# Antibody recognition of an LPD29 domain-containing protein

The target is an LPD29 domain-containing protein from *Pokkaliibacter*, and the sequence used may be a single domain of it. Its modelled binding site spans helices, loops and a little strand surface.

Target sequence: MNSLSPSTLSLMQNFHAEVRRLRDAAAYRHLHRSGSSDLYSSKLAAKNIRATLKHTFPAETFSVRMNGFIAITIRWESELSSNEVEACIAPFQMRAEQGNKSTPWQSVFGWVKTIALHREGCE

Starting antibody Fv: VH: QVQLVQSGAEVKKPGASVKVSCKGSGYPFYQYGFHWVRQAPGQRLEWIGEILNTDGAPKYNQKFKGRVTLTVDISASTAYMELSSLRSEDTAVYYCARIMINSPDNIWGQGTLVTVSS VL: DVVMTQSPLSLPVTPGEPASISCRSSQSLVDEFGDSDLNWYLQKPGQSPQLLIYGASKRASGVPDRFSGSGSGTDFTLKISRVEAEDVGVYYCMQLSQLPYTFGQGTKVEIK

Structure prediction before any mutation:
Amino acid sequence: MNSLSPSTLSLMQNFHAEVRRLRDAAAYRHLHRSGSSDLYSSKLAAKNIRATLKHTFPAETFSVRMNGFIAITIRWESELSSNEVEACIAPFQMRAEQGNKSTPWQSVFGWVKTIALHREGCE
Amino acid sequence: QVQLVQSGAEVKKPGASVKVSCKGSGYPFYQYGFHWVRQAPGQRLEWIGEILNTDGAPKYNQKFKGRVTLTVDISASTAYMELSSLRSEDTAVYYCARIMINSPDNIWGQGTLVTVSS
Amino acid sequence: DVVMTQSPLSLPVTPGEPASISCRSSQSLVDEFGDSDLNWYLQKPGQSPQLLIYGASKRASGVPDRFSGSGSGTDFTLKISRVEAEDVGVYYCMQLSQLPYTFGQGTKVEIK
Repeated sequence: MNSLSPSTLSLMQNFHAEVRRLRDAAAYRHLHRSGSSDLYSSKLAAKNIRATLKHTFPAETFSVRMNGFIAITIRWESELSSNEVEACIAPFQMRAEQGNKSTPWQSVFGWVKTIALHREGCE
Repeated sequence: QVQLVQSGAEVKKPGASVKVSCKGSGYPFYQYGFHWVRQAPGQRLEWIGEILNTDGAPKYNQKFKGRVTLTVDISASTAYMELSSLRSEDTAVYYCARIMINSPDNIWGQGTLVTVSS
Repeated sequence: DVVMTQSPLSLPVTPGEPASISCRSSQSLVDEFGDSDLNWYLQKPGQSPQLLIYGASKRASGVPDRFSGSGSGTDFTLKISRVEAEDVGVYYCMQLSQLPYTFGQGTKVEIK
């Protein structure tokens, strides 16, 4: 068993403290917190993306669909831009530079690797 | 290689407590959690509870609430299940597991036999 | 609690023949995304449970094609198209739809 370096222990402690802060944060009472069985599940991320979009854009209607384990498709029909939607849900997206390691946000509220955004035209 | 290795078999008397350990290796331990499941001889598997390694927040099957305590030591990459006020019907193999919903991610420890003699 | 009921509880089989195991839940396991949160496990003698099927119908890594799962909602089936000697053991269904997670009684598969 290898002992952890002081800098690695500090990173782990900061990560743990931020997870606890987020889990208790009143600002996110509308979001579902992770459990052991849905940690790294696109289902948790999909639920929280729906809740985030409803909280941020209450006049809008969104379709949030899972596409496999780590991918989600979001559809809407209004003038709301893709950039606005992407900015709103950016914390849920696991980026390549993370090397498959979740952020504190993602550990609490879920993550996805792929988000497809589709603004539907009116028929 | 992901592994969950549990502590050895225990023999206890009624009224005692037992603490089973589960050491995880081969993965970023602090980013996951554990489930605890038991199996009495000849009986079905029974979920005891779960705990997150990220903040140590447990959830318990109400059947065991008040007698079971789940904890995590992140620095030792080890989870613990403590069951108190033991009865003969607590005789079982106790498993730790990493289980994800709608996912092939499913790793079980080897099991720990706990025997409670009357 | 969600009650999981398996049938049969004992299933003697001849090698090379098919086998079928039923699992019924007391309430629907379908989530808001259309998945049925049901796993199938095989527990071989003296071993920990091993995952065969997740999401009612999806094979876990390394599980042979002779294993298949079907069903949605409350009624689920595990099929083994041609039973082999290494398939003996106890098969369990497990629901992961709501806490507490619950298992079926088990189906003991053994060679005649």

All structures and binding effects described here are computed, and none is measured. The prefixes H: and L: mark the antibody's heavy and light chains, and unprefixed residues belong to the target. Numbering is sequential along each chain. Each design is compared with the parent sequence, the best one so far. The first parent is the starting antibody, which has no reliably predicted binding mode.

## 1. H:F34H

H:F34H is disfavored by the calculation. It puts a polar imidazole in place of a phenyl ring in CDR-H1. Neither version docks convincingly, so contacts cannot explain the result.

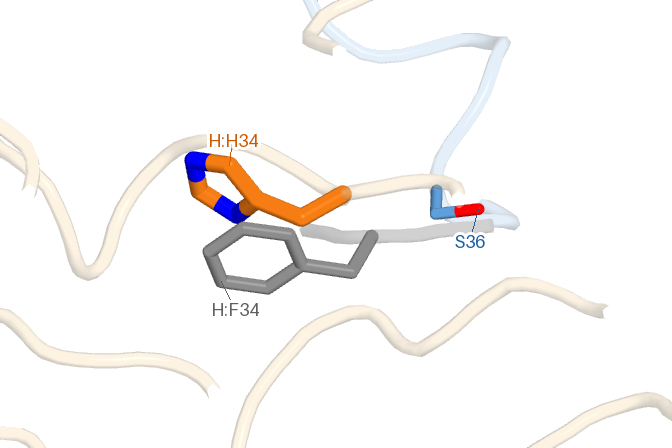
H:F34H beside Ser36, with the old side chain in gray, the new one in orange and target residues in blue. These views use one predicted model apiece and draw its polar contacts as dashes; the discussion ignores those that don't recur across predictions.

## 2. H:G33R

H:G33R is expected to hurt. A long, charged side chain may be hard to fit where CDR-H1 has a flexible glycine, although the docking remains too uncertain to tell.

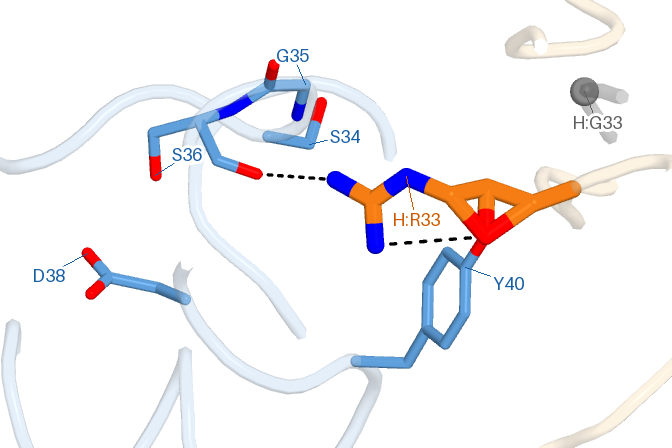
H:G33R with target Ser34, Gly35, Ser36, Asp38 and Tyr40.

## 3. L:D37T

L:D37T is predicted to be tolerated, but brings no gain and is not kept. Removing this negative charge from CDR-L1 leaves the binding mode unresolved.

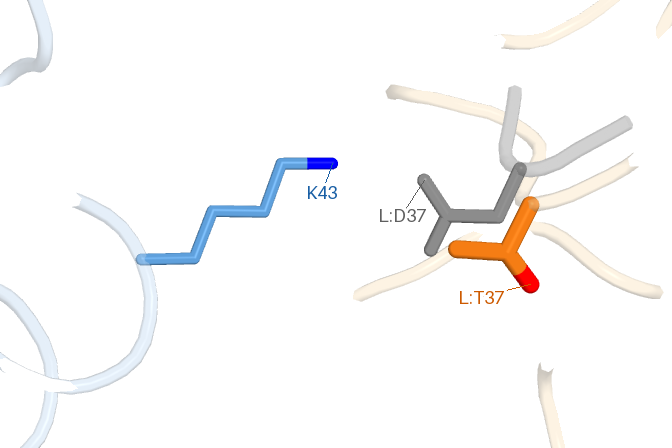
L:D37T with target Lys43.

## 4. H:G33Q + H:D55Y

The design carrying H:G33Q + H:D55Y is expected to be a weaker binder. CDR-H1 gains an amide side chain, and CDR-H2 trades an acid for an aromatic ring. With no dependable complex, neither change can be singled out.

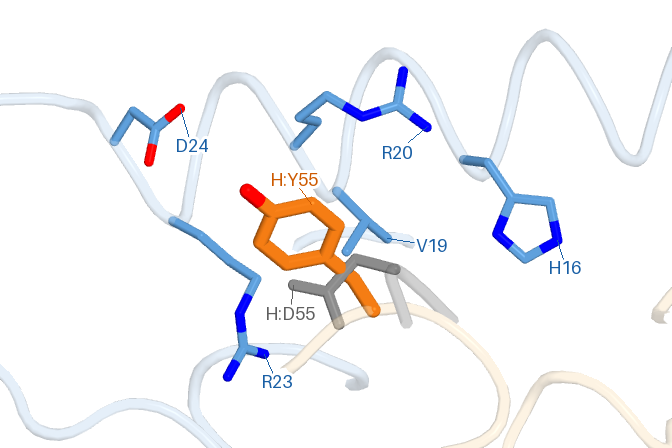
H:D55Y with target His16, Val19, Arg20, Arg23 and Asp24.

## 5. H:Q31H

H:Q31H is predicted to be advantageous, and this design becomes the parent sequence. A defined binding mode now emerges. In CDR-H1, H:His31 lies against Phe15 and Lys101 and hydrogen-bonds to both the backbone and side chain of Ser102. Imidazole combines a flat face with polar nitrogens, which plausibly suits this partly aromatic, partly polar patch.

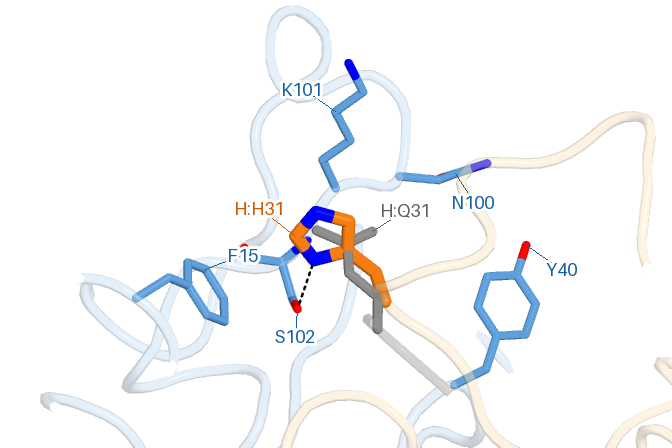
H:Q31H with target Phe15, Tyr40, Asn100, Lys101 and Ser102.

## 6. H:I99L + L:E32Q

H:I99L + L:E32Q is predicted to be severely damaging. In the parent, H:Ile99 of CDR-H3 only grazes Ser36 and Ser37, while L:Glu32 of CDR-L1 rests on Lys47 and forms a salt bridge with Arg50. The variant can no longer be placed reliably. Losing the charge pair is a likely cause, but the altered branching at H:99 may also matter.

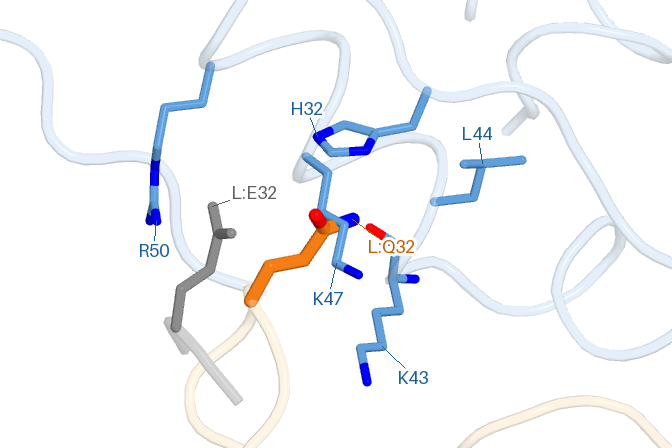
L:E32Q, overlaid on the parent's pose, with target Lys43, Lys47 and Arg50.

## 7. H:F34L

H:F34L is essentially neutral in the calculation, and the parent stands. Both residues hydrogen-bond to Ser36 through their backbone, an interaction that needs no aromatic ring. Elsewhere, H:Asp55 shifts its packing from Arg23 to Val19.

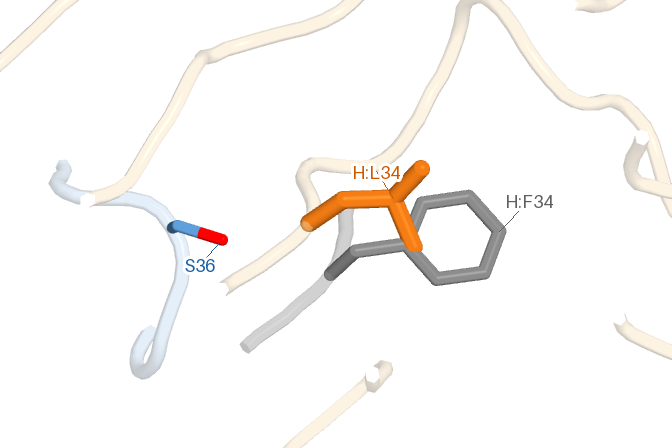
H:F34L with target Ser36.

## 8. H:F34P + H:S103Y

H:F34P + H:S103Y is expected to reduce affinity. Proline, which lacks an amide hydrogen and constrains the chain, loses the backbone bond to Ser36. In CDR-H3, H:Tyr103 lies against Tyr40 and Phe69, where serine only brushes Phe69. H:His35 and H:Glu50 gain hydrogen bonds to Ser36, but H:His31 loses its contact with Lys101 and its bond to the Ser102 side chain. The new contacts apparently fail to offset the losses, though the cost cannot be assigned to either change alone.

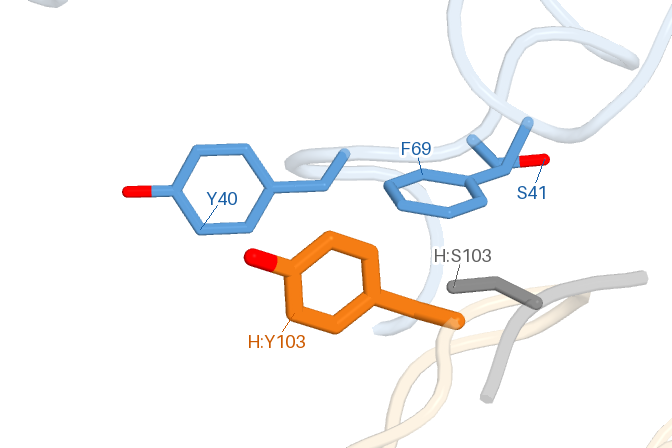
H:S103Y with target Tyr40, Ser41 and Phe69.

## 9. H:E50Q + L:E32Q

The calculation strongly disfavors H:E50Q + L:E32Q. In the parent, H:Glu50 of CDR-H2 touches Ser36 and L:Glu32 pairs with Arg50. With both turned into amides, the defined binding mode disappears. Side-chain size hardly differs, which suggests that a carboxylate matters at one or both positions.

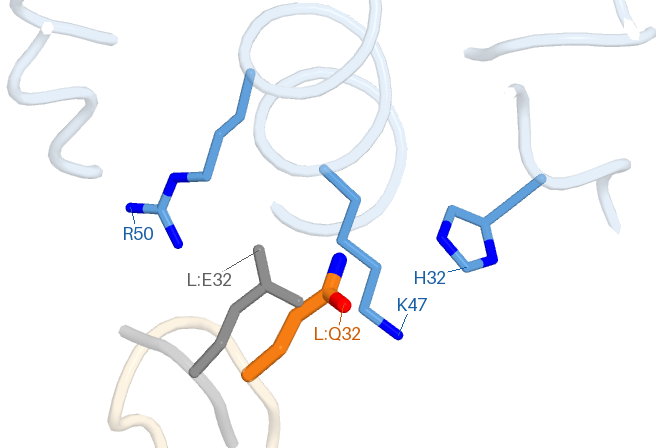
L:E32Q, overlaid on the parent's pose, with target His32, Lys47 and Arg50.

## 10. H:M100S

H:M100S is expected to enhance affinity greatly and is carried forward. Methionine at this CDR-H3 position leans on Ser37 and Tyr40. Serine keeps the Tyr40 contact and adds a hydrogen bond to that residue's backbone, and H:Ser103 now bonds to the same backbone. A small hydroxyl side chain probably lets CDR-H3 settle against main-chain groups in the target loop that methionine leaves unused.

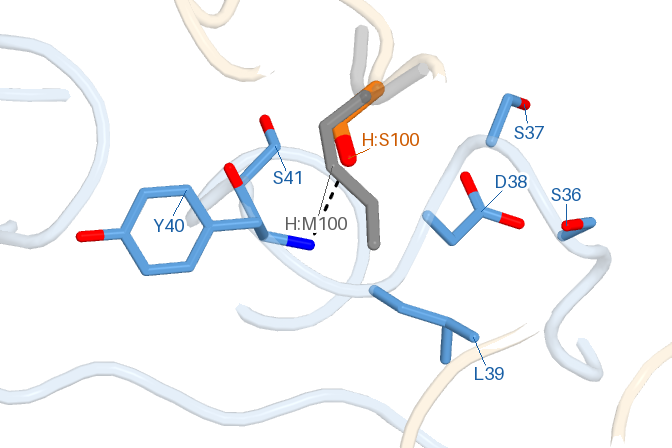
H:M100S with the target segment from Ser36 to Ser41.

## 11. H:H31Q + L:F33E

H:H31Q + L:F33E is predicted to be damaging. H:Gln31 still contacts Phe15, Lys101 and the Ser102 backbone, but lacks histidine's bond to the Ser102 side chain. In CDR-L1, L:Phe33 spreads across Lys43, Ala46, Lys47, Arg50 and Met66, whereas glutamate offers only a salt bridge to Arg50. Lysine and arginine have long hydrocarbon stems, so this basic patch may suit a ring better than another acid. Either change could account for the decline.

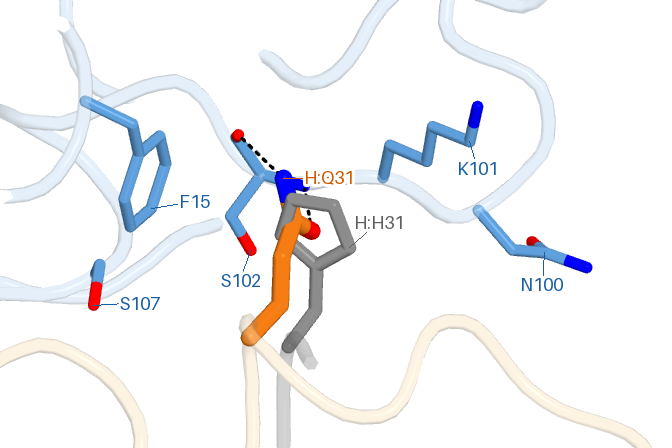
H:H31Q with target Phe15, Asn100, Lys101, Ser102 and Ser107.

## 12. H:Y32F + L:K58N

H:Y32F + L:K58N is favored by the calculation, and both changes enter the parent sequence. In CDR-H1, H:Tyr32 touches Tyr40, while H:Phe32 also reaches Leu39 and Asn100, perhaps because the ring fits more closely without its hydroxyl. H:Glu50 meanwhile loses contact with Gly35. Position L:58 in CDR-L2 makes no persistent target contact as either residue. The contacts thus point toward the heavy-chain change, but no design isolates it.

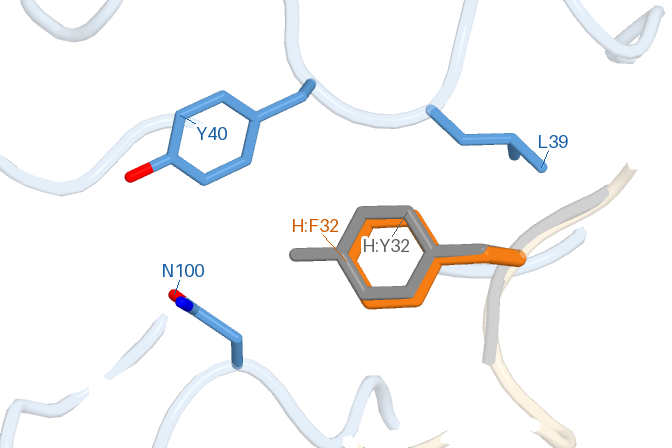
H:Y32F with target Leu39, Tyr40 and Asn100.

## 13. H:I101L

With H:I101L, the antibody is expected to be a much weaker binder. Leucine preserves this CDR-H3 position's backbone hydrogen bonds to Ser37 and Ser41, but loses isoleucine's packing against Lys43. CDR-H1 also suffers: H:His31 loses Phe15 and its bond to the Ser102 side chain, and H:Phe32 loses Tyr40. Isoleucine's β-branched shape may help seat both loops.

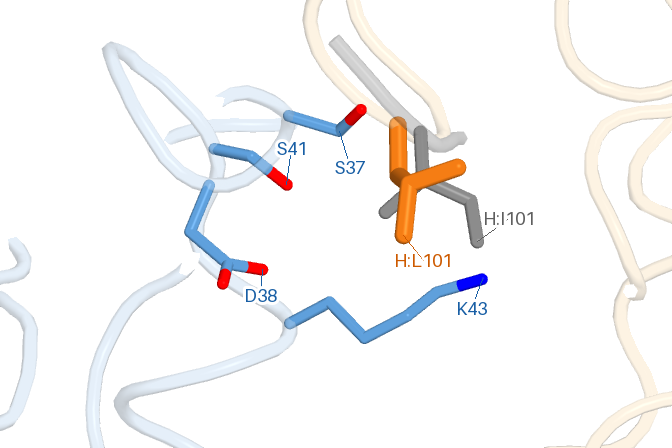
H:I101L with target Ser37, Asp38, Ser41 and Lys43.

## 14. H:G33S + L:E32Q

H:G33S + L:E32Q is expected to hurt badly. In the parent, H:Gly33 skims Ser36 and Leu39 and L:Glu32 pairs with Arg50, whereas the variant has no trustworthy placement. Every design containing L:E32Q fares this way, which implicates the salt bridge. That change is never made alone, however, and the other designs that replace H:Gly33 are disfavored too.

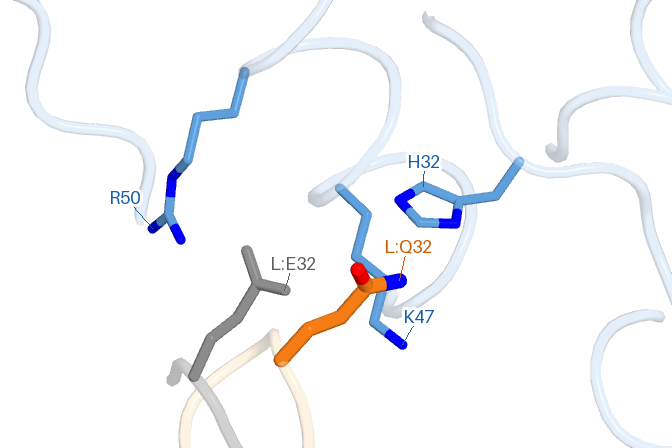
L:E32Q, superimposed on the parent's pose, with target His32, Lys47 and Arg50.

## 15. H:S103A

H:S103A is strongly disfavored by the calculation. Alanine touches Tyr40 and Phe69 but cannot reproduce serine's hydrogen bond to the Tyr40 backbone. CDR-H1 also loses interactions with Leu39, Asn100 and Ser102. The hydroxyl appears to anchor CDR-H3 in a way that packing alone does not.

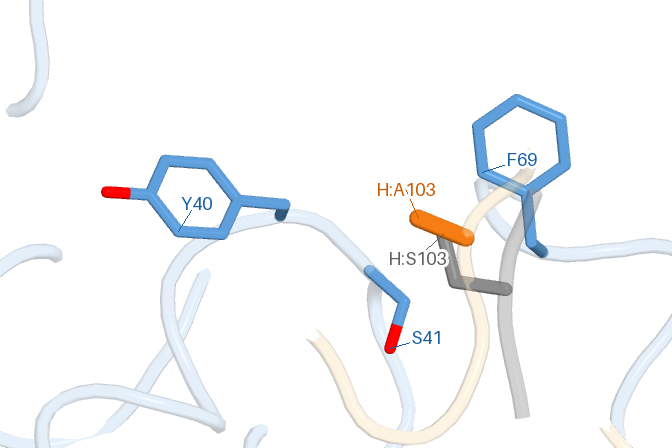
H:S103A with target Tyr40, Ser41 and Phe69.

## What the target wants from a binder

Design 12 is the best overall. It carries H:Q31H + H:Y32F + H:M100S + L:K58N, has a confidently modelled interface, and is expected to be a far stronger binder than the starting antibody.

Final sequence: VH: QVQLVQSGAEVKKPGASVKVSCKGSGYPFYHFGFHWVRQAPGQRLEWIGEILNTDGAPKYNQKFKGRVTLTVDISASTAYMELSSLRSEDTAVYYCARISINSPDNIWGQGTLVTVSS VL: DVVMTQSPLSLPVTPGEPASISCRSSQSLVDEFGDSDLNWYLQKPGQSPQLLIYGASNRASGVPDRFSGSGSGTDFTLKISRVEAEDVGVYYCMQLSQLPYTFGQGTKVEIK

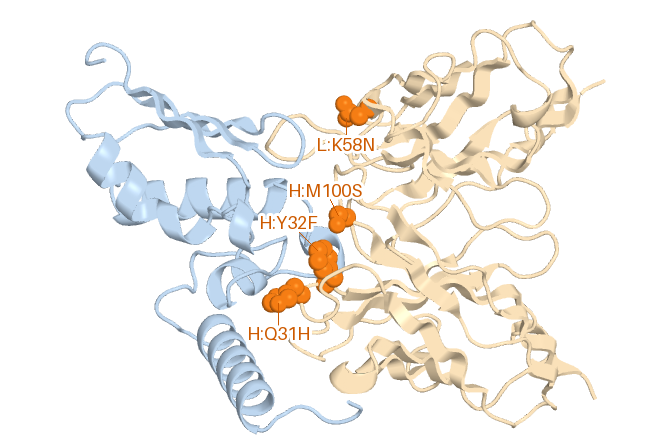
The final complex, with the target in pale blue, the antibody in pale orange and the side chains that differ from the start as orange spheres.

Along the target segment from Ser36 to Ser41, the predictions favor close hydrogen bonding, much of it involving backbone atoms. Serines at H:100 and H:103 engage Tyr40, with β-branched isoleucine at H:101 bonding to Ser37 and Ser41. Position H:34 binds Ser36 through its backbone and accepts phenylalanine or leucine. Nearby, histidine is preferred at H:31, against Phe15 and Ser102, and phenylalanine probably suits H:32, against Leu39 and Tyr40.

At the target's basic helix, the favored arrangement is an aromatic ring flanked by acids. L:Phe33 provides the packing, L:Glu32 pairs with Arg50, and L:Asp31, L:Asp35 and L:Asp37 pair with Lys43. On another helix, Arg23 is met by H:Asp55.

The predictions argue against histidine at H:34, arginine at H:33, and even the modest substitutions of leucine at H:101 or alanine at H:103. Less directly, the paired changes caution against proline at H:34, other replacements of H:Gly33, neutralizing L:Glu32, and trading the ring of L:Phe33 for a charge.